A lone tryptophan stands out among the leucines, tyrosines and charged residues that line a mostly helical site on FliS, a flagellar secretion chaperone from Paenibacillus. The binder starts as an 80-residue miniprotein with three helices. All structures and effects on binding described here come from computation, and none has been measured.

Target sequence: MEQRAQNHYMTTQVQTASPGELTLMLYNGCIKFVKLAKSSIEQAKPDDKHQHIVRAQNIIEELQVTLNMEYDISKNLFSLYDYMLHLLNQSDMRKDVEPLIECLGLLTGLRDTWGEAVKEVKLNNKVSI

Starting binder, the first lead: MSESENRKELSAKLDELREKLKSGDSSEELIENARAFAKASLKLLKDEVLDAYSGDDESDEEDEKMKEMIEKLIEELEEQ

## Design 1: binder positions 37 and 45

In the model, valine in place of Phe37 and threonine in place of Leu45 render the binder less sticky toward the target. In the current lead, Phe37 rests against the target's Thr23, Leu26, Leu63 and Thr66, and Leu45 against its Leu22 and Leu26. The variant cannot be placed reliably. Shrinking two hydrophobic side chains on the second helix may leave gaps, but their effects cannot be separated.

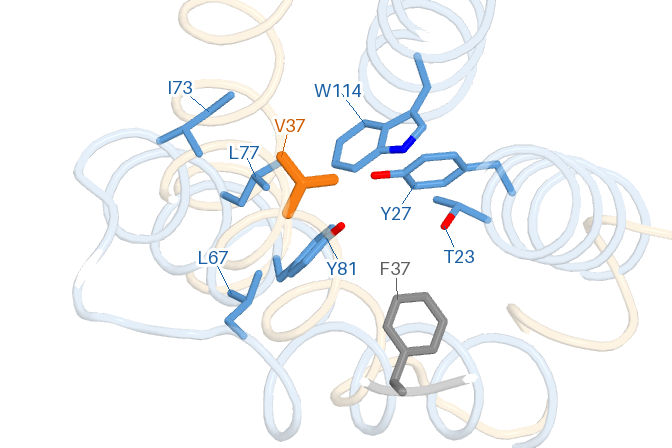
Valine in place of Phe37, with the variant laid onto the earlier pose near target Thr23, Leu67 and Trp114; the old side chain is gray, the new one orange and target residues blue. In every panel, a dashed line is a polar contact in that particular model; only those that persist from model to model count as bonds in the text.

## Design 2: binder position 35

The variant with valine in place of Arg35 is predicted to be a weaker binder than the current lead. Arg35 lies against the target's Pro19, which a short, branched valine may struggle to reach. With no dependable pose, that remains a guess.

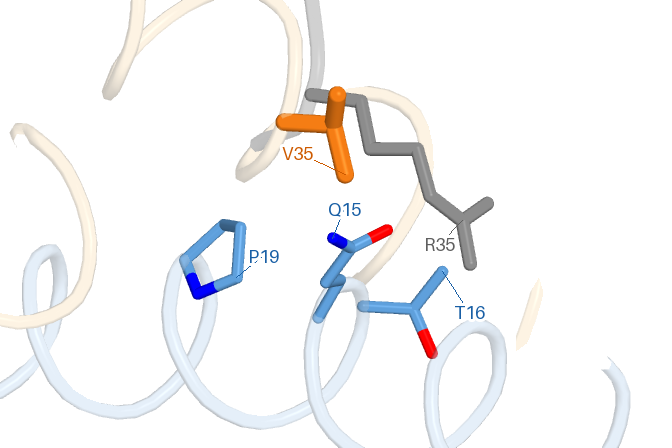
Valine in place of Arg35, with target Gln15, Thr16 and Pro19.

## Design 3: binder positions 13 and 41

Given threonine in place of Lys13 and isoleucine in place of Ser41, the model expects diminished binding. Lys13 touches the target's Ser79 and hydrogen-bonds to its Asn76 through backbone, while Ser41 only grazes its Leu22 and Leu26. Threonine may lack reach, or isoleucine may crowd the leucines, but the pose is too uncertain to tell.

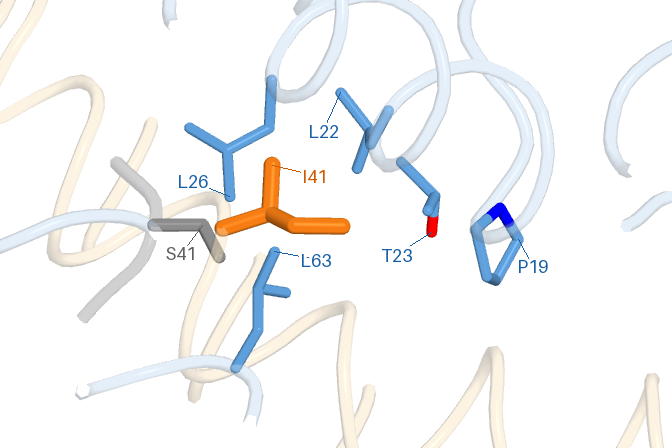
Isoleucine in place of Ser41, with target Leu22, Leu26 and Leu63.

## Design 4: binder position 70

The bottom line on phenylalanine in place of Ile70 is that predicted binding is about the same. Ile70, on the third helix, leans on the target's Met25. A ring could plausibly do likewise, though the model finds no trustworthy placement for this variant. The starting binder remains the current lead.

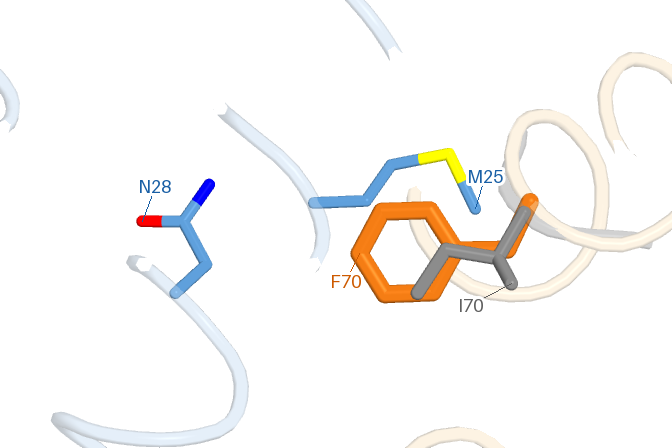
Phenylalanine in place of Ile70, with target Met25 and Asn28.

## Design 5: binder position 53

Aspartate in place of Tyr53 is roughly neutral for predicted binding. Tyrosine hydrogen-bonds to the backbone of the target's Asn28 and lies along its Lys32, whereas aspartate makes no lasting contact. The salt bridge from binder Asp63 to that lysine also goes. New contacts from the first helix to the target's Glu102 and Gly109 may compensate. The change is not kept.

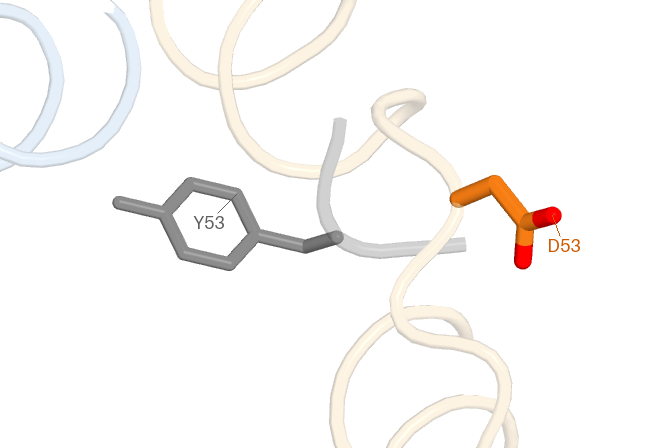
Aspartate in place of Tyr53, with the old binder laid onto the new pose and no target residue close enough to draw.

## Design 6: binder positions 57 and 77

Asparagine in place of Asp57 and tyrosine in place of Leu77 make the modelled binder far stickier toward the target. Asp57, in a loop, has no consistent partner, while the uncharged asparagine settles against the target's Leu36. Leu77 touches only the target's Leu22, but tyrosine also covers its Ala17, Ser18 and Pro19.

A broad ring seems to suit this spot where a target loop enters a helix, although either change could account for the gain. Both are carried forward.

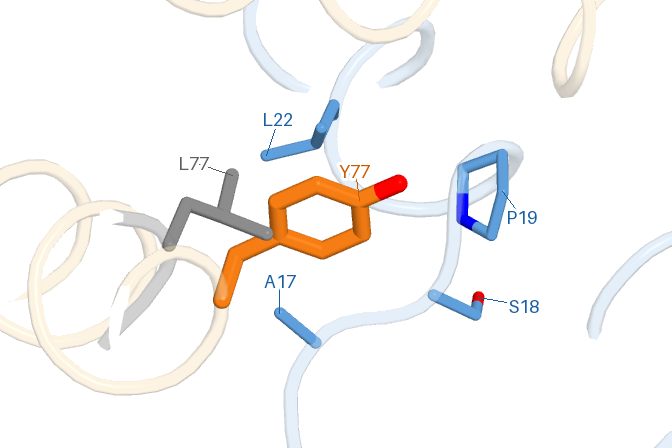
Tyrosine in place of Leu77, with target Ala17, Ser18, Pro19 and Leu22.

## Design 7: binder positions 18 and 73

Built from the current lead, the variant with serine in place of Arg18 and histidine in place of Leu73 is predicted to be much the weaker binder. Arg18 lies against the target's Thr113 and hydrogen-bonds to it, but serine hardly reaches it. Leu73 touches the target's Ala17, Glu21 and Leu22; histidine keeps only Ala17 and picks up Met25. Binder Tyr77 also loses the target's Ser18 and Pro19.

The cost could come from the missing hydrogen bond, from a polar ring disturbing hydrophobic packing, or from both.

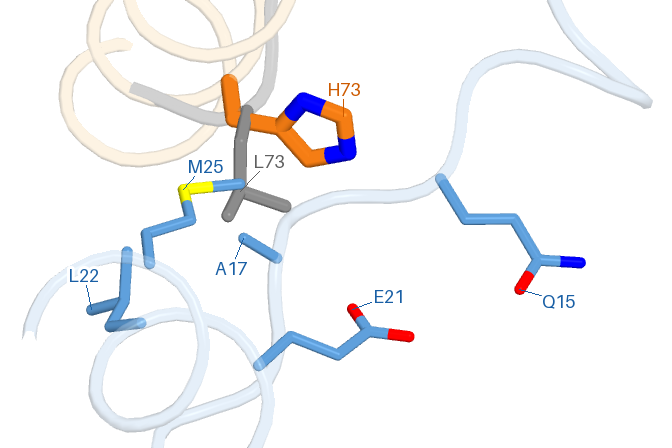
Histidine in place of Leu73, with target Ala17, Glu21, Leu22 and Met25.

## Design 8: binder position 53

Given phenylalanine in place of Tyr53, the model expects improved binding. Removing the hydroxyl gives up the hydrogen bond to the backbone of the target's Asn28, and the ring now lies across its Asn28, Gly29 and Lys32.

Glycine leaves room on a helix surface, and a plain ring may settle there more closely. The aspartate result also suggests that the hydrogen bond is dispensable. This design becomes the current lead.

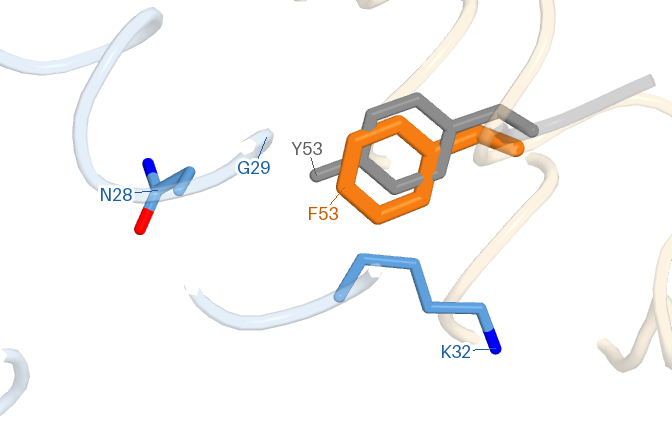
Phenylalanine in place of Tyr53, with target Asn28, Gly29 and Lys32.

## Design 9: binder position 37

For glutamine in place of Phe37, the bottom line is better predicted binding. The ring contacts the target's Leu26, Leu63 and Thr66. Glutamine stays against Thr66 and hydrogen-bonds both to it and to the backbone of Leu63. Nearby, binder Ala40 gains contact with the target's Glu62.

This hydrophobic-looking patch apparently has polar groups that a long amide side chain can satisfy. The valine tried earlier, alongside another change, offers neither that reach nor those bonds. Glutamine is kept.

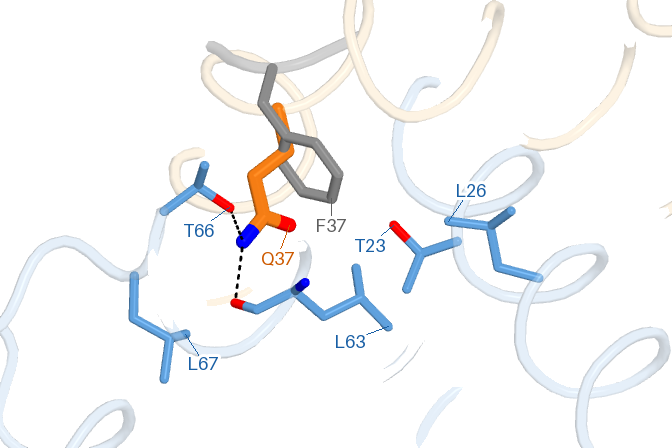
Glutamine in place of Phe37, with target Leu26, Leu63 and Thr66.

## Design 10: binder positions 10 and 59

Methionine in place of Leu10, together with glutamate in place of Ser59, helps predicted binding. Methionine keeps leucine's contacts with the target's Tyr83 and Leu106 and adds its Leu80. Along the same helix, binder Lys13 and Glu16 gain hydrogen bonds to the target's Asn76.

Binder position 59, in a loop, has no regular partner before or after. The flexible methionine is therefore the likelier cause, though it is not tested alone. Both changes join the current lead.

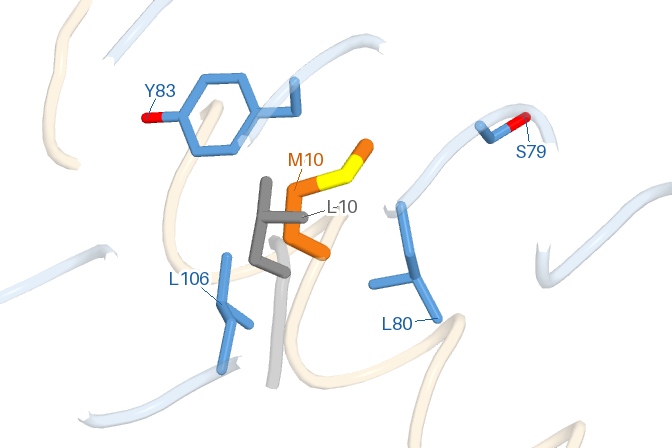
Methionine in place of Leu10, with target Leu80, Tyr83 and Leu106.

## Design 11: binder position 69

Lysine in place of Met69 leaves the modelled binder no more or less sticky toward the target. Methionine rests on the target's Met25, which lysine merely brushes. That contact seems to contribute little, and the current lead stands.

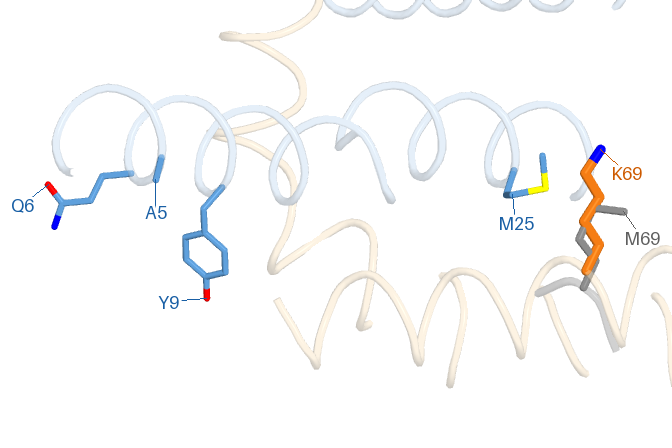
Lysine in place of Met69, with target Tyr9 and Met25.

## Design 12: binder positions 27 and 31

The variant with leucine in place of Ser27 and glutamine in place of Ile31 is predicted to bind neither more strongly nor more weakly than the current lead. Leucine sits against the target's Ala117 and Val121, which serine scarcely meets. Glutamine keeps isoleucine's contact with Val121 but loses the target's Val118. The gain and loss in hydrophobic contact may cancel, and neither change is kept.

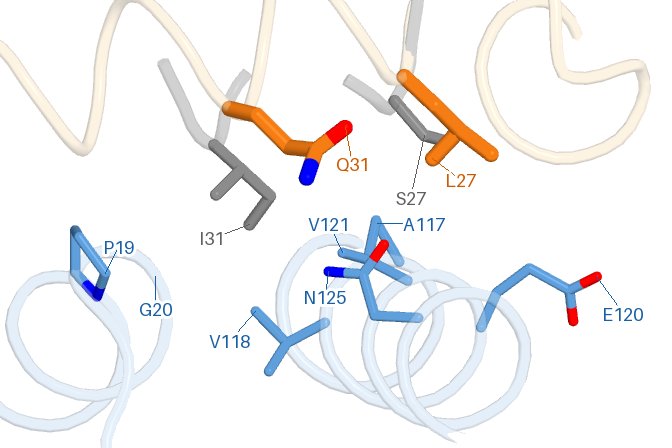
Leucine in place of Ser27 and glutamine in place of Ile31, with target Ala117, Val118 and Val121.

## Design 13: binder positions 7 and 56

Given glutamate in place of Arg7 and glutamate in place of Asp56, the model expects essentially unaltered binding. Arg7 forms a salt bridge with the target's Glu102, so the change puts two negative charges close together. Binder position 56 stays clear of the target. Water may screen the repulsion near this end of the helix. The current lead is retained.

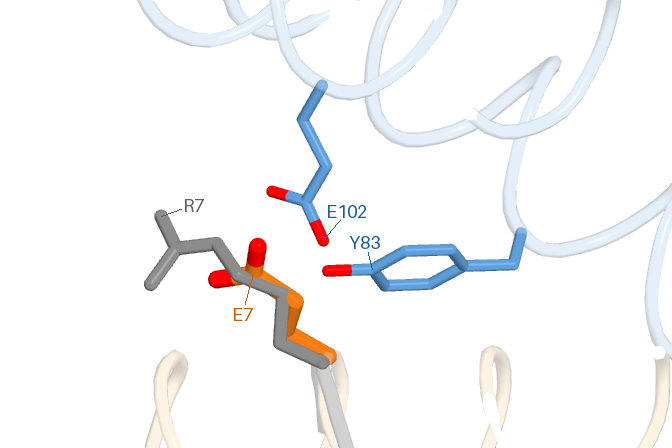
Glutamate in place of Arg7, with target Tyr83 and Glu102.

## Design 14: binder positions 6 and 7

With glutamate in place of both Asn6 and Arg7, the upshot is that predicted binding is largely unaffected. Glu6 touches the target's Tyr83 just as asparagine does, and Glu7 again faces its Glu102. A second neutral result suggests that the salt bridge matters little. Neither change is adopted.

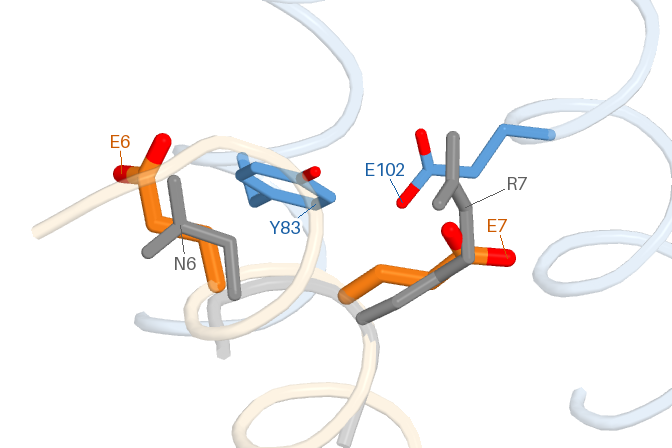
Glutamates in place of Asn6 and Arg7, with target Tyr83 and Glu102.

## Design 15: binder positions 48 and 60

Aspartate in place of Glu48, paired with proline in place of Asp60, is about neutral for computed binding. The shorter acid still touches the target's Phe33 and forms a salt bridge with its Arg55, so either length seems to serve. Proline gives up only a glancing contact with the target's Lys32. The current lead is unchanged.

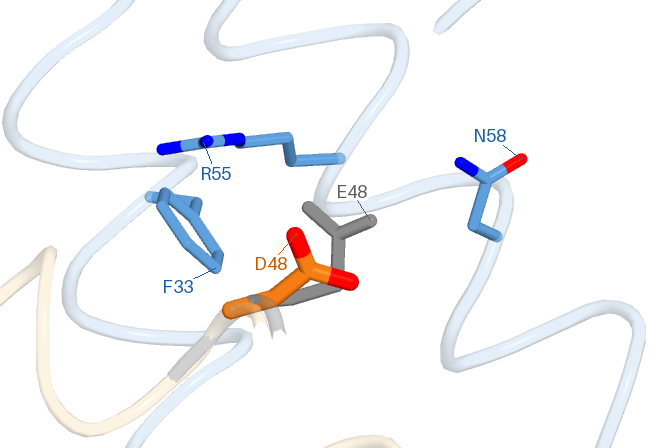
Aspartate in place of Glu48, with target Phe33, Arg55 and Asn58.

## Design 16: binder positions 32 and 45

Isoleucine in place of Glu32 and alanine in place of Leu45 render the binder less sticky in the prediction. Binder position 32 only skims the target's Tyr71 either way. Leu45 spans the target's Leu22, Met25 and Leu26, whereas alanine just brushes Leu26.

The lost hydrophobic packing is the likely cause. This fits Design 1, which also shrinks Leu45, though neither design isolates it. Both changes are dropped.

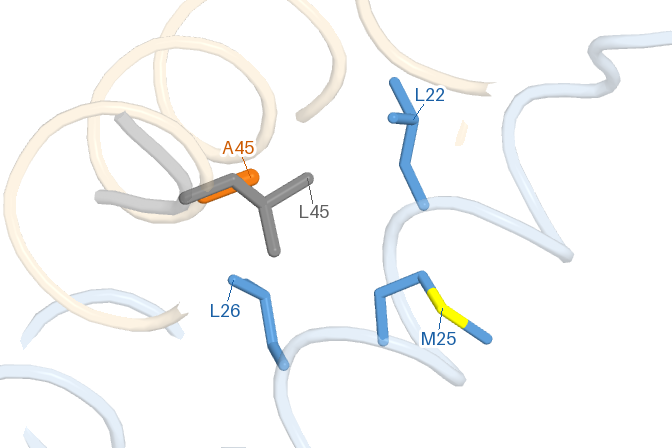
Alanine in place of Leu45, with target Leu22, Met25 and Leu26.

## What FliS wants from a binder

The best overall is Design 10, which carries Met10, Gln37, Phe53, Asn57, Glu59 and Tyr77. It is predicted to bind far better than the starting binder, with a confidently modelled interface.

Final binder: MSESENRKEMSAKLDELREKLKSGDSSEELIENARAQAKASLKLLKDEVLDAFSGDNEEDEEDEKMKEMIEKLIEEYEEQ

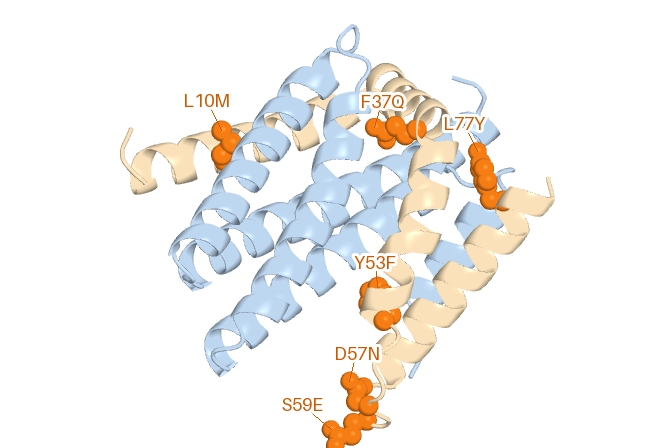
The final complex, with the target pale blue, the binder pale orange and side chains that differ from the start shown as orange spheres.

The predictions favor substantial hydrophobic side chains around the target's Leu22, supplied by binder Leu45, Leu73 and Tyr77. On the first helix, they favor Met10 against the target's Leu80, Tyr83 and Leu106, and Arg18 reaching its Thr113. All five preferences are inferred from paired changes.

The clearest evidence, from single changes, favors a plain aromatic ring at binder position 53 over the target's Gly29, glutamine at 37 bonding to its Thr66 and Leu63 backbone, and arginine over valine at 35 beside its Pro19.

The model tolerates either acid at binder position 48, a reversed charge at 7 and lysine at 69. It disfavors the designs that shrink Leu45, combine Thr13 with Ile41 or, most sharply, combine Ser18 with His73.